Scientist: The target is a phosphoesterase from Actinomycetota, possibly a single domain of it, and the binder is a 63-residue minibinder.

Target sequence: MKIVVLADTHTSGMTRALPASAWPYLETADHVLHGGDVTDPALLDEIAALAPVTVVMGNVDGLDVKDWGATEVAEVELGGIRIAMLHDSGPRSGRRDRLKKRFPDARVVVFGHSHMPVNEDDGELLLFNPGSPTWKRRAPFPSMGILWIENGGVEGEVFPA

Starting design: GPAPPAELDRAYGAFFEANRPFLHEFRRNRARYGPPERFPLENQRKVRARRRAFRDLLRRLRQ

Predicted starting complex, target first:
Amino acid sequence: MKIVVLADTHTSGMTRALPASAWPYLETADHVLHGGDVTDPALLDEIAALAPVTVVMGNVDGLDVKDWGATEVAEVELGGIRIAMLHDSGPRSGRRDRLKKRFPDARVVVFGHSHMPVNEDDGELLLFNPGSPTWKRRAPFPSMGILWIENGGVEGEVFPA
Amino acid sequence: GPAPPAELDRAYGAFFEANRPFLHEFRRNRARYGPPERFPLENQRKVRARRRAFRDLLRRLRQ
Repeated sequence: MKIVVLADTHTSGMTRALPASAWPYLETADHVLHGGDVTDPALLDEIAALAPVTVVMGNVDGLDVKDWGATEVAEVELGGIRIAMLHDSGPRSGRRDRLKKRFPDARVVVFGHSHMPVNEDDGELLLFNPGSPTWKRRAPFPSMGILWIENGGVEGEVFPA
Repeated sequence: GPAPPAELDRAYGAFFEANRPFLHEFRRNRARYGPPERFPLENQRKVRARRRAFRDLLRRLRQ
């Protein structure tokens, strides 16, 4: 099972769009997770026409993204893996313990906000931030992610977009 | 080889702009019925046809 993960896309019509390299991944996805800061819900329509989408509200998202179906927190089970998602994970200090307490049944927590990729698995909880495919800020490159789910296991991958 | 990034971005943009009426109808159906598998069968066929057109675009852009 291939779960494509995006966050902080900040799309605005044709002015700011996903890089061309993202679309082949989205076309073959079994599910898409969006960690918030969508900005223009037209992107969500485009993705949802290809694959099922779960999306959370980011800091810059308005009523149009909320009306589309974004929530403050999302929890899904995909391929037997429980995934929680929210936009802002809070401070890096103590983050793992805080998220374990908040989502005690989650195998993965997906988030965004910082535009910094995170792919950290301690065997109990995978912390996953795909970065931003359009706006890297301090990250070494713009990025997106995949969660690979197979036989009750999960592995995260973050790569340049 | 692959087309330049700006040309690829323009091709995707043009595809999405030409398909705006489909996306507006898709949003309405999603609001009314939920996920695409719950759409009326005619609308499910339109979704599959659009997915096919998108896949064909990707193949052409790869050569």

Where do they meet?

Colleague: The binder's two helices cover a mostly helical site. The target offers nonpolar surface at A20, W23, P24, A48, A49 and L50, along with W68 and the acidic E27, D45 and E46. All structures and changes in binding here are predictions, not measurements.

Scientist: What does Y12E, in the binder's first helix, do?

Colleague: It scores below the start. Y12 rests against the target's A20 and W23, whereas the glutamate design cannot be placed reliably. A charged side chain probably suits that nonpolar patch poorly, so the start remains the working design.

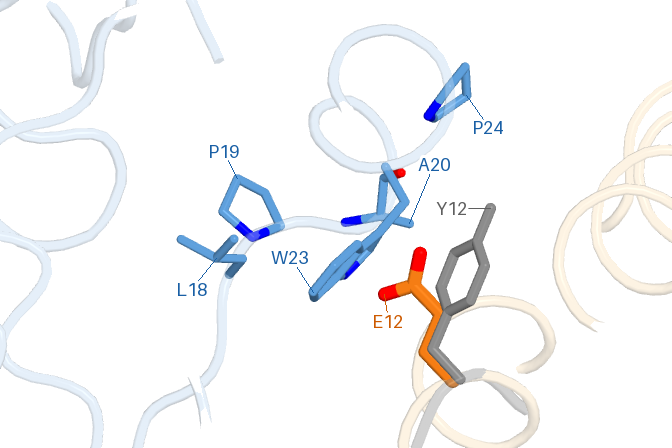
Y12E laid onto the earlier pose near target A20, W23 and P24, with the old side chain gray, the new one orange and target residues blue. In every panel, a dashed line is a polar contact in that particular model; the text follows the consensus of the predictions, so the two can differ.

Scientist: And L58V, in the second helix?

Colleague: It is predicted to boost binding greatly, and becomes the working design. Leucine and valine both touch the target's P24 and E27. The shorter side chain may fit more comfortably, but the contacts alone don't explain the gain.

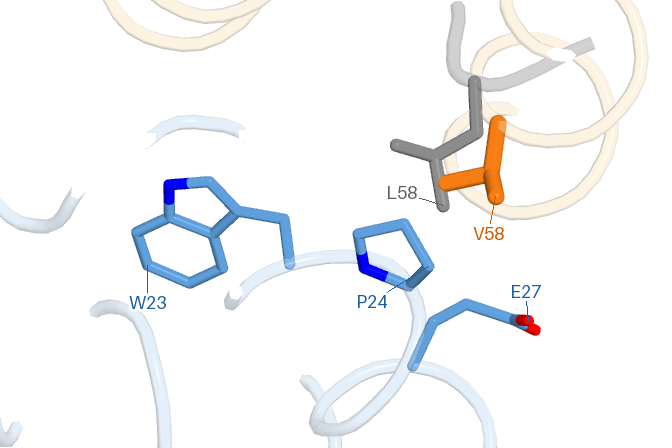
L58V beside target W23, P24 and E27.

Scientist: How does F54Y+V58K fare?

Colleague: It scores far below the working design. Binder F54 lies against the target's W23, E27 and L50, with V58 nearby, and after the edits the binding geometry is uncertain. Burying a hydroxyl or a charge could be costly, though neither edit can be blamed alone.

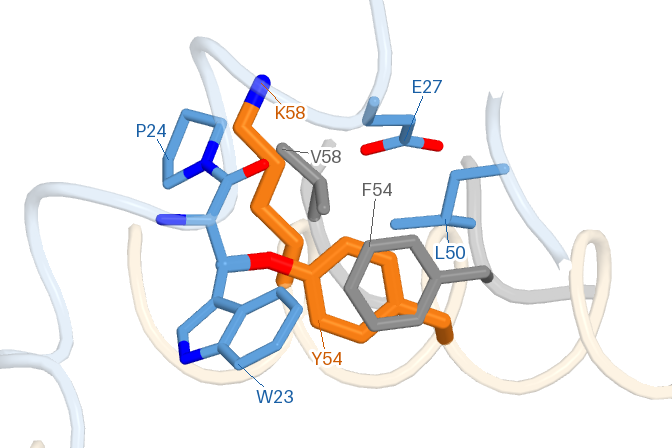
F54Y+V58K with target W23, P24, E27 and L50.

Scientist: What about D9Y?

Colleague: That is predicted to diminish binding sharply. D9, on the first helix, hydrogen-bonds to the backbone of target A20. With tyrosine no dependable arrangement emerges, perhaps because a bulky ring cannot reproduce that short polar link.

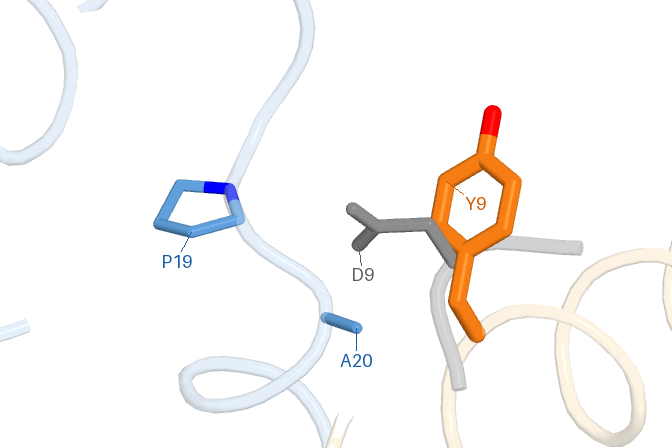
D9Y near target P19 and A20.

Scientist: And F16L+R27F, both on the first helix?

Colleague: The pair scores far below the working design. Binder F16 contacts target W23 and E46, while R27 forms a salt bridge with target D45. The edits remove a ring from one position and a positive charge from the other, and the binder's placement becomes uncertain.

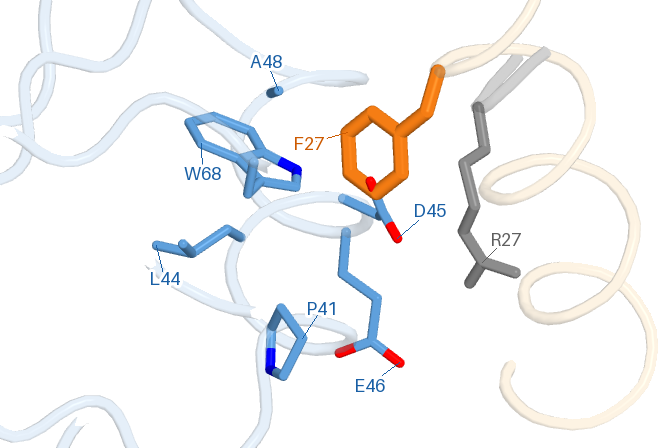
R27F laid onto the earlier pose, with target P41, D45 and W68 among the residues drawn.

Scientist: What happens with Y12I?

Colleague: It is predicted to diminish binding greatly. Isoleucine keeps target W23 but loses A20. Elsewhere, binder D9 settles against A20 and binder F22 leaves target A49. Being hydrophobic seems insufficient here: tyrosine's broad ring probably matters because it spans both A20 and W23.

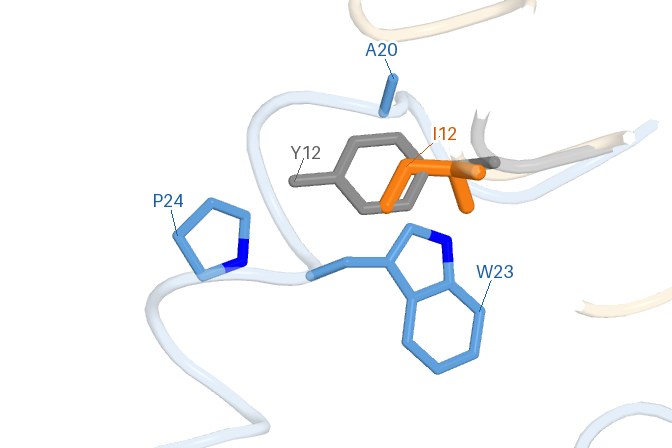
Y12I with target A20, W23 and P24.

Scientist: How about R27E+R55H?

Colleague: This design scores far below the working design. The arginines meet the target's D45 and E27 respectively, and without them the complex is poorly defined. Glutamate would plausibly repel D45, while histidine is shorter and mostly neutral, but their effects can't be separated.

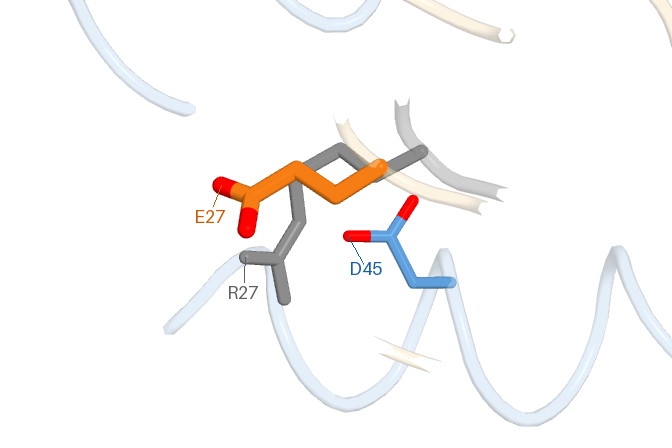
R27E beside target D45.

Scientist: What does N19H do?

Colleague: It scores above the working design and is carried forward with L58V. Neither asparagine nor histidine at this first-helix position touches the target consistently, so the contacts leave the improvement unexplained.

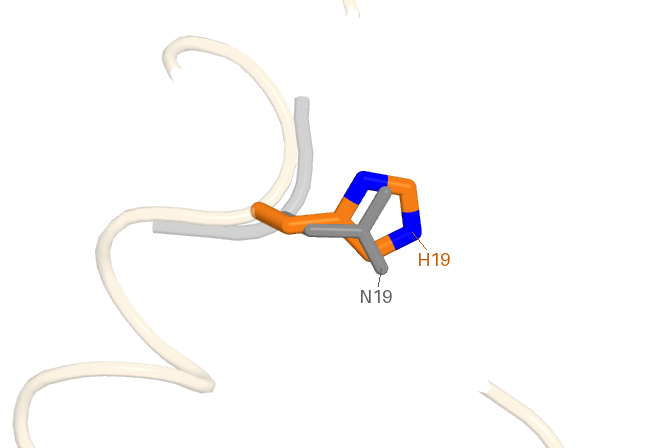
N19H, with no target residue close enough to draw.

Scientist: And F16Y+R27D?

Colleague: Together they are predicted to diminish binding severely. F16 sits against target W23 and E46, and R27 against target P41 and D45, but the edited binder has no trustworthy placement. Aspartate would bring like charges together where the salt bridge was, and tyrosine's hydroxyl may add a cost.

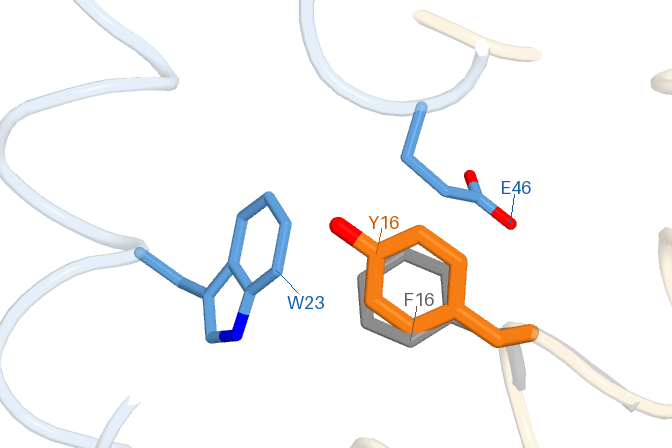
F16Y laid onto the earlier pose beside target W23 and E46.

Scientist: What about R55Y?

Colleague: It scores below the working design. Both side chains reach from the second helix to target E27. A flexible, positive arginine probably complements that acid better than a neutral ring, even without a steady salt bridge.

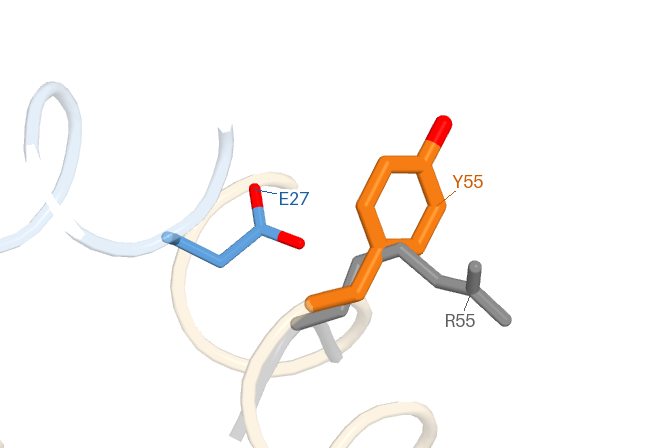
R55Y beside target E27.

Scientist: How does F26H, on the first helix, compare?

Colleague: It scores about level and is not kept. Phenylalanine covers target A48 and A49, while histidine retains A49 and hydrogen-bonds to the A48 backbone. Binder R27 gains contact with target W68 but loses its D45 salt bridge. Binder F22 also leaves A49, and binder R30 loses its hydrogen bond to W68. The gains and losses may cancel.

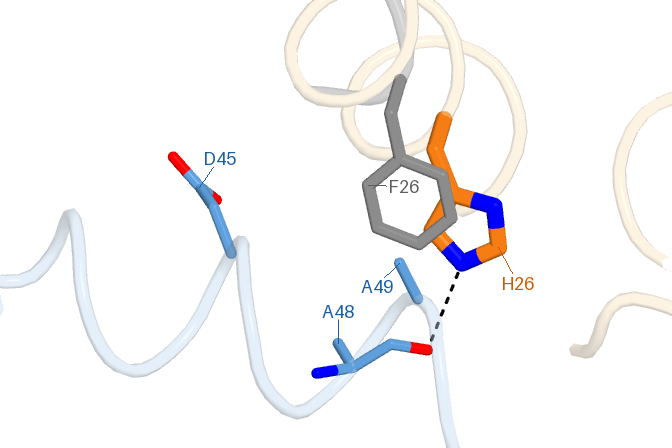
F26H with target D45, A48 and A49.

Scientist: And L23K, on the same helix?

Colleague: It is predicted to diminish binding greatly. Like leucine, lysine touches target D45 and E46. It even adds a salt bridge to E46, while binder R55 gains one to target E27. Stripping water from a partly buried charge may cost more than those bridges return.

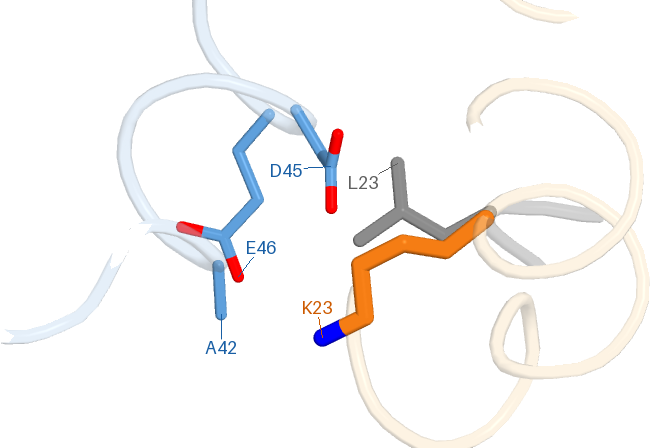
L23K near target A42, D45 and E46.

Scientist: What comes of R50F+R62Q, on the second helix?

Colleague: It scores far above the working design and replaces it. Binder position 50 trades a salt bridge with target E46 for nonpolar contact with target A49 and L50, and binder R20 takes over pairing with E46. Q62 rests on target P24, which arginine only grazed, while binder F22 loses A49. Covering nonpolar surface while keeping E46 paired plausibly helps, though neither edit earns the credit alone.

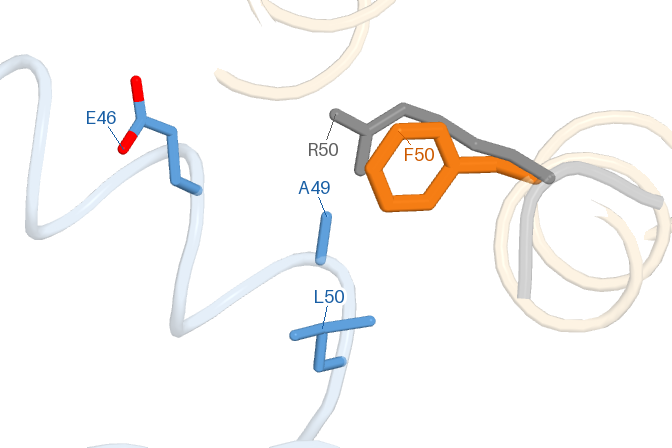
R50F with target E46, A49 and L50.

Scientist: What does F16L do by itself?

Colleague: Predicted binding is essentially unchanged, and F16 stays. Leucine preserves the contacts with target W23 and E46, although binder L8 loses target A20. That points toward R27F as the problem in F16L+R27F, with the caveat that the working design has changed since.

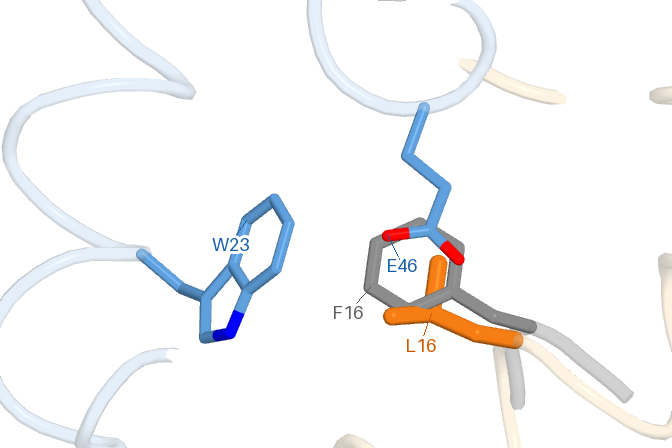
F16L beside target W23 and E46.

Scientist: And R30I+F50Y?

Colleague: It scores about the same, so neither edit is kept. On the first helix, R30 touches target W68 and hydrogen-bonds to its backbone. Isoleucine makes no lasting contact, but binder R27 assumes both roles, which may compensate. Y50 keeps target A49 and loses target L50.

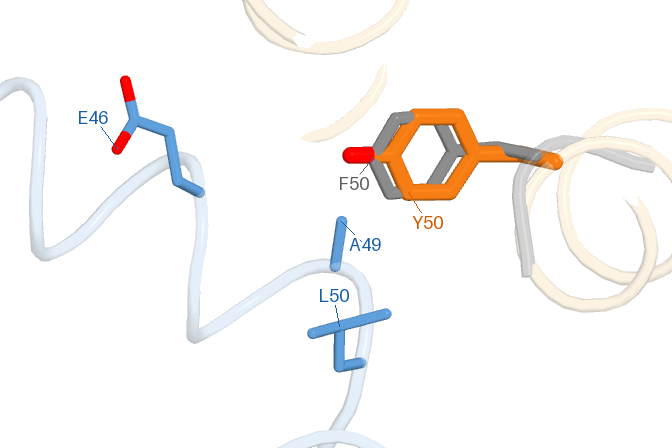
F50Y with target E46, A49 and L50.

Scientist: How about L8F?

Colleague: It leaves predicted binding much as it was, and L8 stays. Leucine, early in the first helix, leans on target A20, while phenylalanine only brushes it. The extra bulk appears to buy nothing.

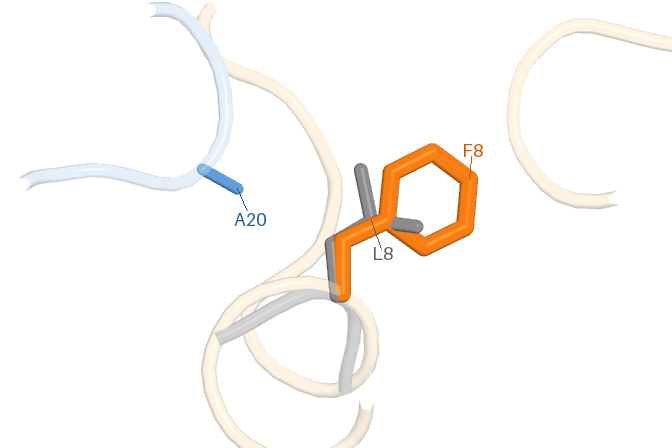
L8F beside target A20.

Scientist: Which design is best overall?

Colleague: The one carrying N19H+R50F+L58V+R62Q. It scores far above the start, and its interface is predicted with confidence.

Final design: GPAPPAELDRAYGAFFEAHRPFLHEFRRNRARYGPPERFPLENQRKVRAFRRAFRDLVRRLQQ

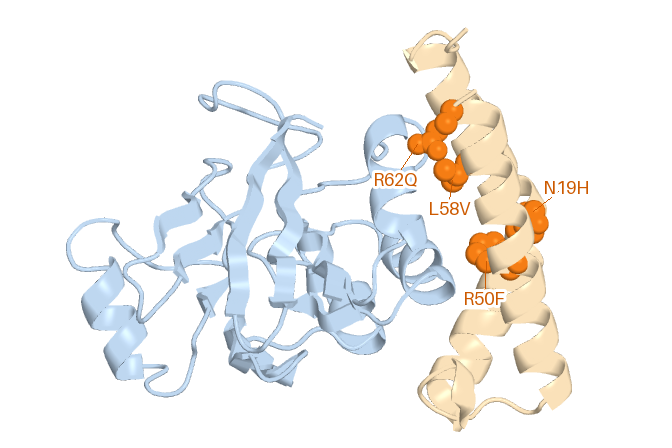
The final complex, with the target pale blue, the binder pale orange and side chains that differ from the start as orange spheres.

Scientist: So what does this target want from a binder?

Colleague: The predictions favor well-fitted nonpolar contacts: binder Y12 across target A20 and W23, F54 against W23 and L50, and compact V58 beside P24. Binder F50 over target A49 and L50 is favored together with Q62 at P24. Phenylalanine or leucine serves at binder position 16, and phenylalanine or histidine at 26. Histidine is preferred at 19, for reasons unclear.

Among polar contacts, they favor binder D9 at the A20 backbone and arginines facing the target's acids: R27 at D45 and R55 at E27, with R20 also pairing with E46. They disfavor replacing Y12 with glutamate or isoleucine, tyrosine at 9 or 55, the F54Y+V58K pair, and every combination here that removes R27. Lysine in place of binder L23 is also one to avoid, since a new salt bridge need not boost predicted binding.